How does a binder cover exposed hydrophobic side chains when acidic groups, which are costly to strip of water, lie right beside them? That was the problem for a nanobody directed at a bacterial plasmid maintenance system antidote protein of the XRE family. All structures and effects here were computed rather than measured, by comparing predicted interfaces.

Target: MFMRAVHPGQVLKDELGELGITPTEFSRQIEVPPNRVSQIIAGKRSITGDTALRFGHWFGTDPQFWLNLQAQFDLAQADKETGDTIRHLPTRASLPPQPEQPRIV

Starting nanobody: QVQLVESGGGLVQPGGSLRLSCAASGRLLYATIINWVRQPPGKGLEWVSGILLVLGTKTYADSVEGRFTIIRDNDKKMVYLQMTSLKTEDTAVYYCARTHPLQSGFDYEGQGTQVTVSS

A model of the two together, with the target as the first chain:
Amino acid sequence: MFMRAVHPGQVLKDELGELGITPTEFSRQIEVPPNRVSQIIAGKRSITGDTALRFGHWFGTDPQFWLNLQAQFDLAQADKETGDTIRHLPTRASLPPQPEQPRIV
Amino acid sequence: QVQLVESGGGLVQPGGSLRLSCAASGRLLYATIINWVRQPPGKGLEWVSGILLVLGTKTYADSVEGRFTIIRDNDKKMVYLQMTSLKTEDTAVYYCARTHPLQSGFDYEGQGTQVTVSS
């Protein structure tokens, strides 16, 4: 399945499923409340830095992987929700040019 | 069950271009990396390029950077290797292979596709 923006919880669900570990047992091993893991898997909770470090340590991978997934998802969701409004806002380039002033000394 | 099938090889002159295709079927985990590896005549396998499917992150061997582009097509479930400025040293059998950053392991399943760069 080739998707551009998937919630990090979907990736976590897949990986735990392949390893045959329950979300509850995973939560116990990384010392977080089971609700945190279940909400991430359901797509209702974001990955934070602390969570990315715990996932990275447990899986033996760079924690940045999890934050990159979250960032990509967040941008995609924001673009769907407010992207058109944002694109109508001014940019730095719309500032008027500053006039050059002659030197008077 | 996942199957990766390569195609698009052929004979091309030096300086020419060619696009290889890797068709994926079956269930791929989101964190799959699809790689191109090649085996020149009489030599071992050499990694060429990889793409992390879920993020689109691309990597290249130094020997091909600037000449080869790995491309993901989500709609067709395809990964391509666009090769340009081909050299005789690019002659090899090219394989697409998967790796997984969250699990150890590296495998390839296809028969490969021959690329021959010759005058």

Numbering is sequential along each chain and follows no antibody scheme. On the target, one helix carried the acidic Asp14, Glu15 and Glu18, while Phe59, Phe65, Trp66 and Leu69 supplied nonpolar surface. Each mutant was built on the running best and compared with it.

The first mutant was p.Leu29Arg/p.Asp107Ser. In the binder's CDR1 loop, Leu29 had rested against target Glu18, while Asp107 in CDR3 had no steady partner. The pair was predicted to stabilize the complex and became the running best. Arg29 formed salt bridges with target Glu15 and Glu18, and the backbone of binder Tyr30 gained a hydrogen bond to target Asp14. Ser107 made no lasting contact. Both swaps made the binder more positive, which probably suited the acidic helix.

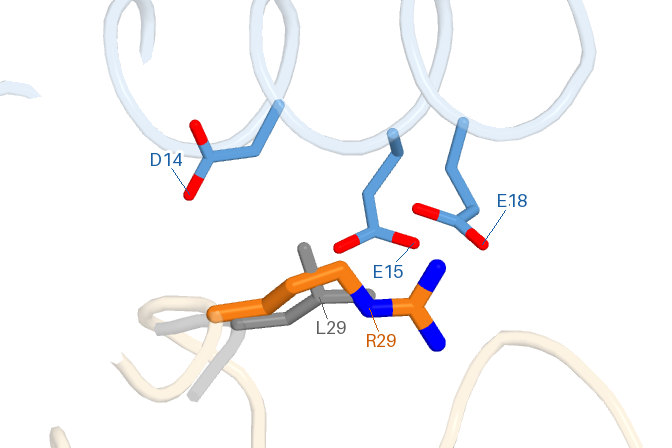
The p.Leu29Arg swap beside Asp14, Glu15 and Glu18, with the old side chain gray, the new one orange and target residues blue. Only one of the repeated predictions is pictured each time, with dashes for its possible hydrogen bonds; the text follows the consensus of the predictions, so the two can differ.

In p.Leu28Arg/p.Tyr30Trp, the leucine had grazed target Phe2, and the tyrosine had covered Met3, Val6, Gln10, Val11 and Asp14. The prediction was a large destabilization, with no reliable pose. Tryptophan may have been too bulky for the tyrosine's site, though either swap could have been responsible.

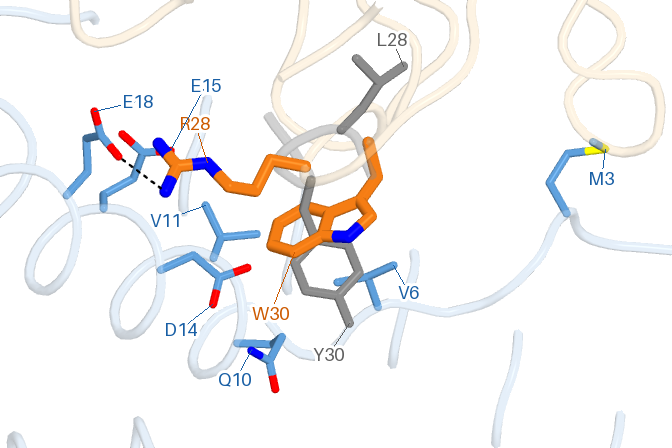
The p.Leu28Arg/p.Tyr30Trp swaps with target Met3, Val6, Gln10, Val11 and Asp14.

Next, p.Gln103Arg replaced a CDR3 glutamine that only brushed target Glu15 and Glu18. It was predicted to destabilize the complex. The arginine lay against Glu18 without forming a salt bridge, and binder Tyr30 lost its backbone hydrogen bond. Binder Arg29 already engaged both glutamates, perhaps leaving little for another cation.

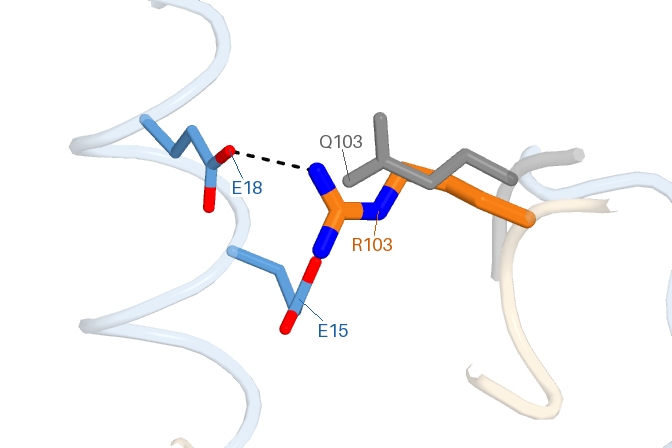
The p.Gln103Arg swap near target Glu15 and Glu18.

With p.Leu28Tyr/p.Val54Leu, the leucine near target Phe2 changed along with a CDR2 valine that touched target Leu69 and hydrogen-bonded through its backbone to Gln72. The modelled complex was greatly destabilized. The binder could not be placed with confidence, so the cause remained unclear.

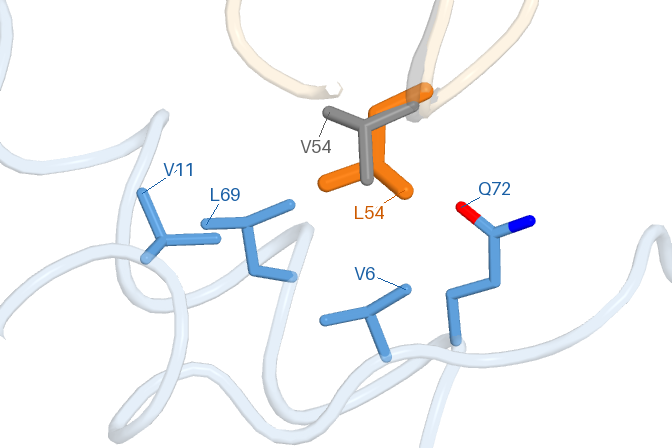
The p.Val54Leu swap among target Val6, Val11, Leu69 and Gln72.

The swap p.Arg29Lys exchanged the arginine bridging target Glu15 and Glu18 for another cation. Predicted stability fell. Lysine paired only with Glu18, and binder Tyr30 lost its contact with target Val11 and its bond to Asp14. Arginine's broader guanidinium group was probably better at spanning both acids.

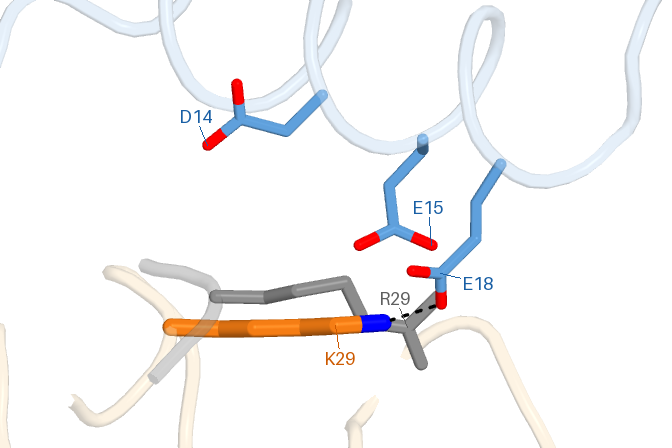
The p.Arg29Lys swap facing target Asp14, Glu15 and Glu18.

In CDR3, p.Leu102Trp enlarged a leucine that sat among target Glu15, Phe59, Thr61, Phe65 and Trp66. This was predicted to stabilize the complex, and it was carried forward. Tryptophan kept those contacts except Trp66 and hydrogen-bonded to Glu15, which binder His100 released. An indole plausibly suited this boundary, offering a broad face to the aromatics and an NH to the acid.

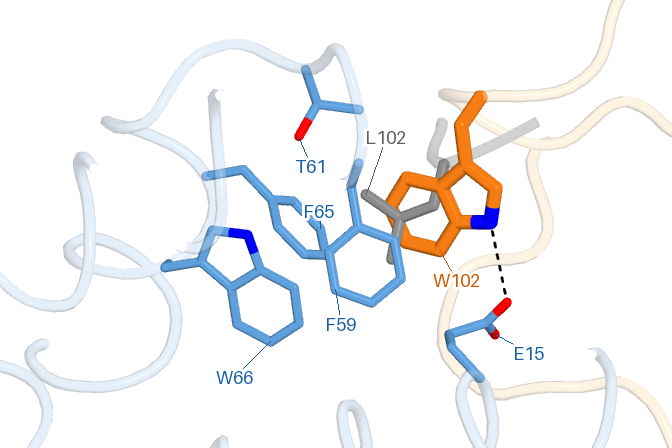
The p.Leu102Trp swap amid target Glu15, Phe59, Thr61, Phe65 and Trp66.

The mutant p.Arg29Tyr/p.Leu52Gly altered the glutamate-bridging arginine and a CDR2 leucine lying on target Phe65. A large destabilization was predicted, and no trustworthy pose emerged. Giving up a charge and a hydrophobic contact together was probably too costly.

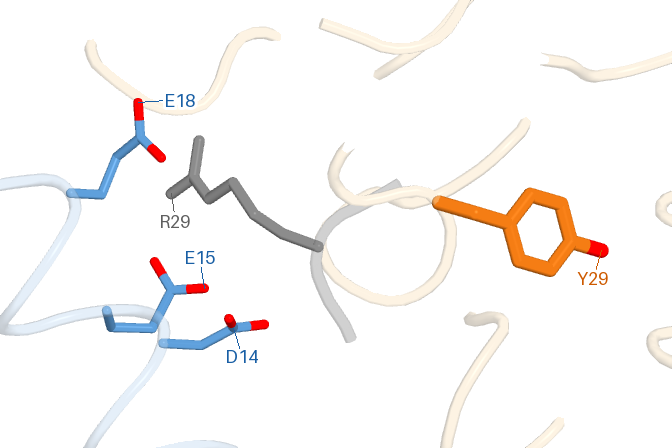
The p.Arg29Tyr swap, laid onto the earlier design's pose, with target Asp14, Glu15 and Glu18.

Then p.Tyr30Met/p.Val54His replaced the ring over target Val6, Gln10, Val11 and Asp14, plus the valine on target Leu69. The computed complex came out far less stable. Its geometry was uncertain, but losing the ring or putting a polar imidazole against leucine could each have hurt.

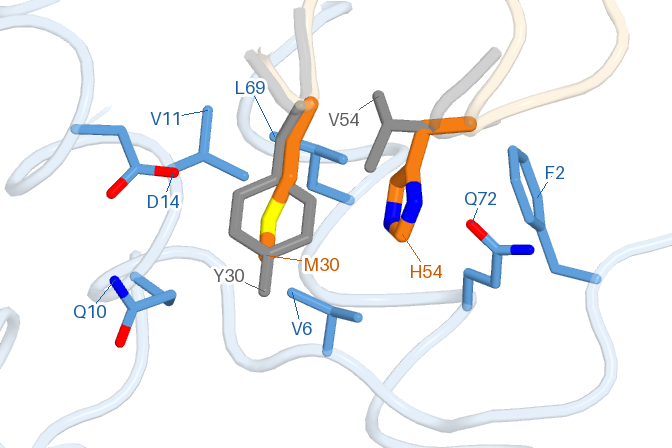
The p.Tyr30Met/p.Val54His swaps with target Val6, Gln10, Val11, Asp14, Leu69 and Gln72.

For p.Arg27Tyr/p.Ala31Phe, both in CDR1, the arginine had lacked a steady partner and the alanine had just reached target Val11, Glu15 and Phe65. Together they were predicted to destabilize the complex. Tyr27 hydrogen-bonded to target Asp14, and Phe31 met target Val11, Glu15, Trp66 and Leu69. However, the binder lost Arg29's bridge to Glu18, Tyr30's backbone bond and Leu52's contact with Phe65, suggesting that the added bulk displaced its neighbors.

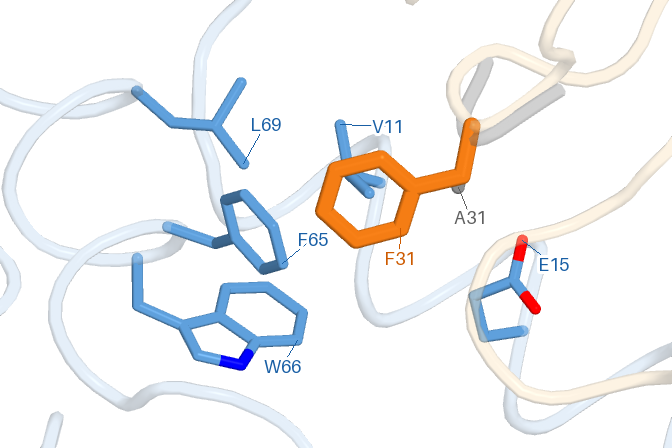
The p.Ala31Phe swap against target Val11, Glu15, Phe65, Trp66 and Leu69.

The same alanine changed in p.Ala31Thr/p.Trp102Leu, along with the indole bonded to target Glu15. Modelling indicated destabilization. Thr31 hydrogen-bonded to Glu15, but Leu102 touched only target Phe59, and binder Arg29 lost its Glu18 bridge. Leucine had fitted more fully alongside Ala31, so threonine may have disturbed the seating.

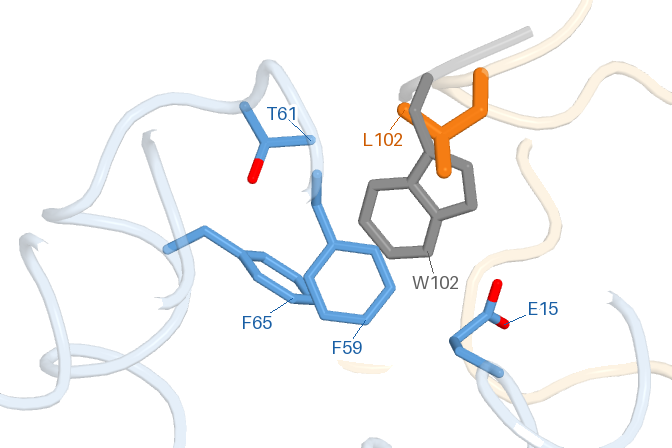
The p.Trp102Leu swap with target Glu15, Phe59, Thr61 and Phe65.

In p.Arg29Asn/p.Pro101Ser, the arginine had paired with both target glutamates and the CDR3 proline had skimmed target Thr61. Predicted stability dropped sharply, leaving no dependable pose. Asparagine could not supply the salt bridges, and serine may have loosened the loop.

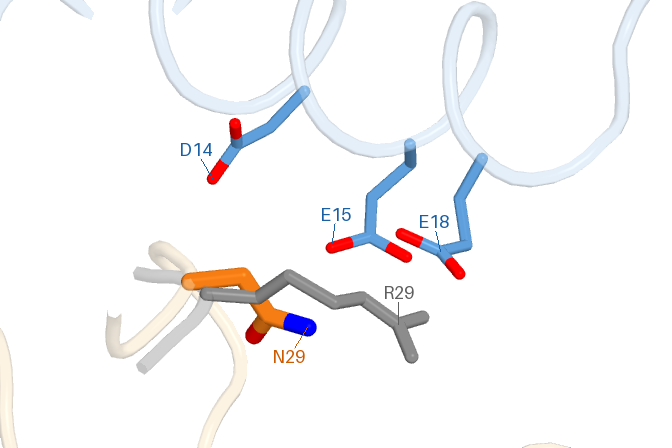
The p.Arg29Asn swap, superimposed on the earlier design's pose, near target Asp14, Glu15 and Glu18.

The pair p.Leu55Ser/p.Trp102Asn involved a CDR2 leucine spanning target Phe65, Asn68, Leu69 and Gln72, and the tryptophan on Phe59 and Phe65. It was predicted to destabilize the complex severely. No confident placement was found, probably because small polar groups could not cover that hydrophobic surface.

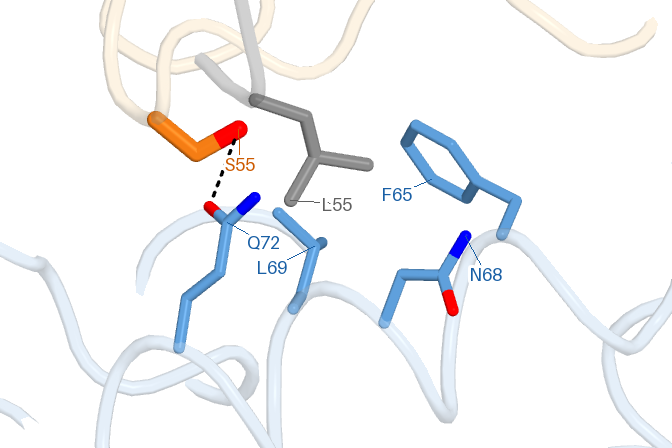
The p.Leu55Ser swap beside target Phe65, Asn68, Leu69 and Gln72.

With p.Tyr30Phe/p.Val54Leu, close relatives replaced the tyrosine over target Val6 and Val11 and the valine on target Leu69. The complex was destabilized in the prediction. Both positions kept their contacts and Leu54 added target Val6, yet binder Arg29 lost its Glu18 bridge. The local contacts did not explain the result.

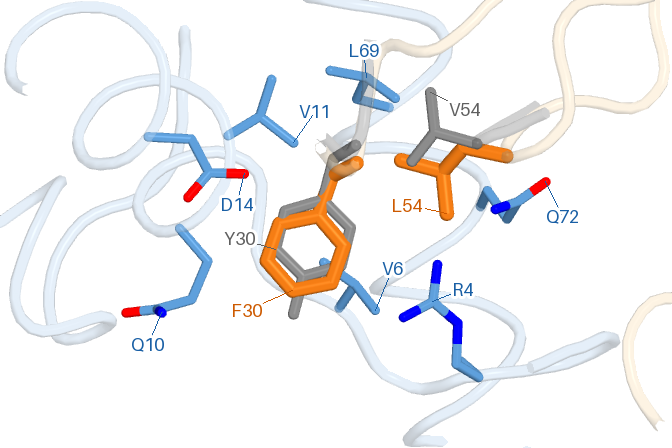
The p.Tyr30Phe/p.Val54Leu swaps with target Val6, Gln10, Val11, Asp14, Leu69 and Gln72.

Both residues replaced in p.Leu52Trp/p.Trp102Arg had leaned on target Phe65. The computed destabilization was large, and the pose was unresolved. Crowding at binder position 52 or a charge among the aromatics at 102 might have been to blame.

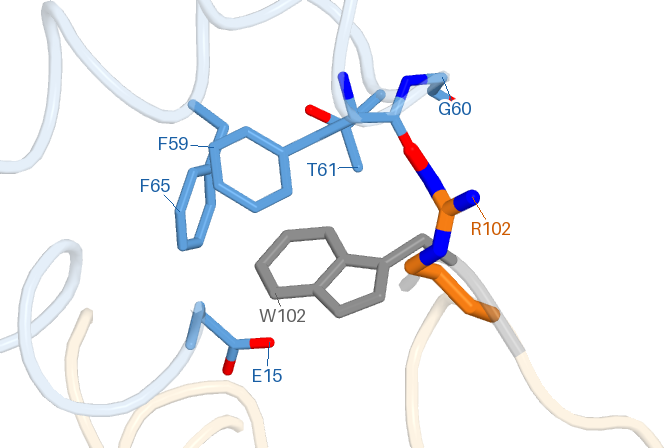
The p.Trp102Arg swap near target Glu15, Phe59, Gly60, Thr61 and Phe65.

The mutant p.Arg27Asn/p.Trp102Asn changed an unengaged arginine and the tryptophan contacting target Glu15, Phe59, Thr61 and Phe65. It was predicted to destabilize the complex greatly. The binder shifted, Asn27 found no steady partner, and Asn102 scarcely reached the target. Lost tryptophan packing seemed the likelier cause, though it was not isolated.

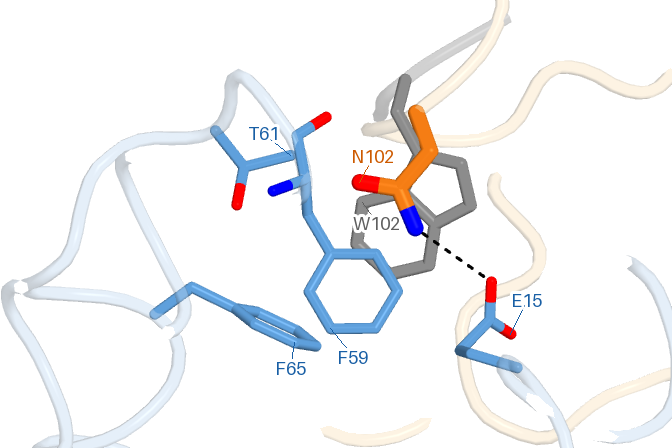
The p.Trp102Asn swap with target Glu15, Phe59, Thr61 and Phe65.

In p.Trp102Phe/p.Ser107Asp, that same tryptophan changed together with a serine that had no steady contact. Predicted stability was essentially unchanged, and the running best stayed. Phe102 lacked the Glu15 hydrogen bond but kept the packing and added target Trp66, suggesting that aromatic surface mattered more than the bond.

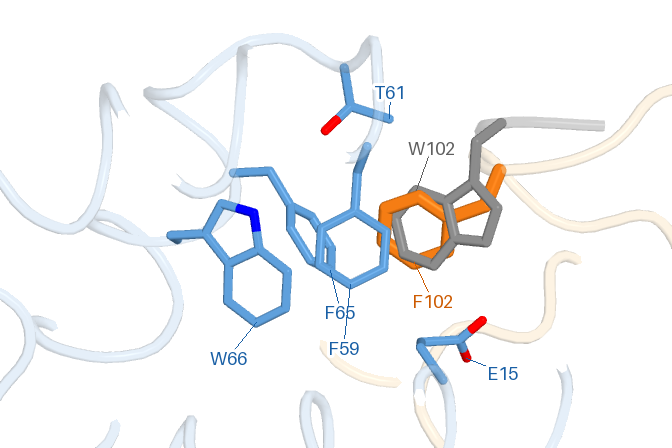
The p.Trp102Phe swap amid target Glu15, Phe59, Thr61, Phe65 and Trp66.

For p.Arg29Leu/p.Gln103Arg, the arginine had bridged target Glu15 and Glu18, while the glutamine had no regular partner. The combination was predicted to stabilize the complex and became the running best. Leu29 lay against target Asp14 and Glu18, Arg103 formed a salt bridge with Glu15, and binder His100 took over the Glu15 hydrogen bond from Trp102. Since Arg103 had been unfavorable alongside Arg29, the two may have competed for the same acids, although position 102 had also changed since then.

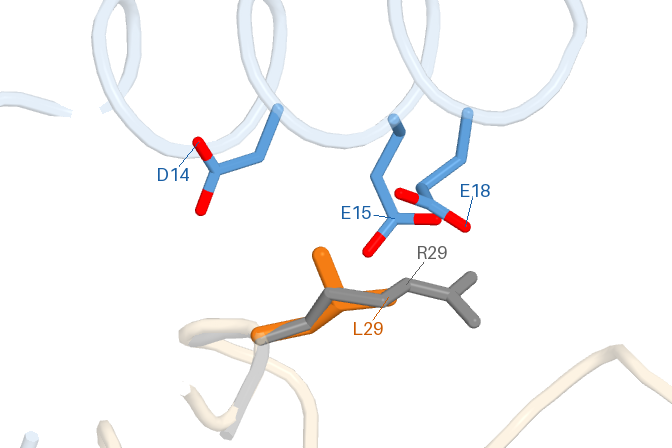
The p.Arg29Leu swap facing target Asp14, Glu15 and Glu18.

That mutant was the best overall, differing from the start by p.Leu102Trp/p.Gln103Arg/p.Asp107Ser. Its complex was predicted to be far more stable than the starting one, with moderate confidence in the interface.

Final nanobody: QVQLVESGGGLVQPGGSLRLSCAASGRLLYATIINWVRQPPGKGLEWVSGILLVLGTKTYADSVEGRFTIIRDNDKKMVYLQMTSLKTEDTAVYYCARTHPWRSGFSYEGQGTQVTVSS

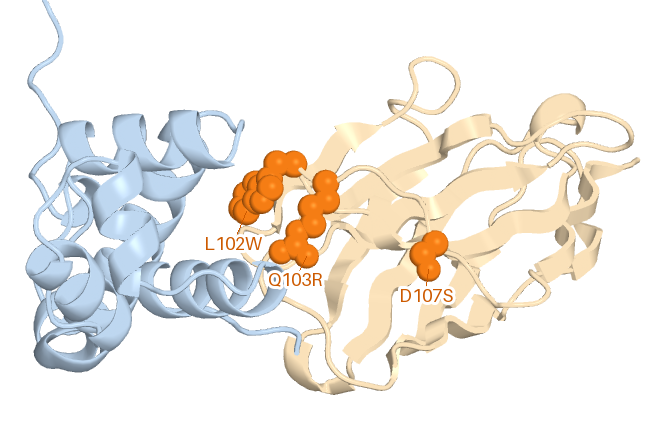
The whole final complex, target pale blue and binder pale orange, with side chains that differ from the start as orange spheres.

For this target, the predictions favored an aromatic residue at binder position 102, tryptophan or probably phenylalanine, against target Phe59 and Phe65. They also favored one arginine pairing with target Glu15, best placed at binder position 103 with leucine at 29. In that arrangement, binder Arg27 also paired with target Asp14.

The rest of the interface relied largely on binder Tyr30 over target Val6 and Val11, and on binder Leu52, Val54 and Leu55 along target Phe65 and Leu69. Those positions were only changed in paired swaps, so their individual needs are inferred. With the same caution, the predictions argued against enlarging binder Ala31, putting asparagine or arginine at 102, making the CDR2 contacts polar, or having arginines at both 29 and 103.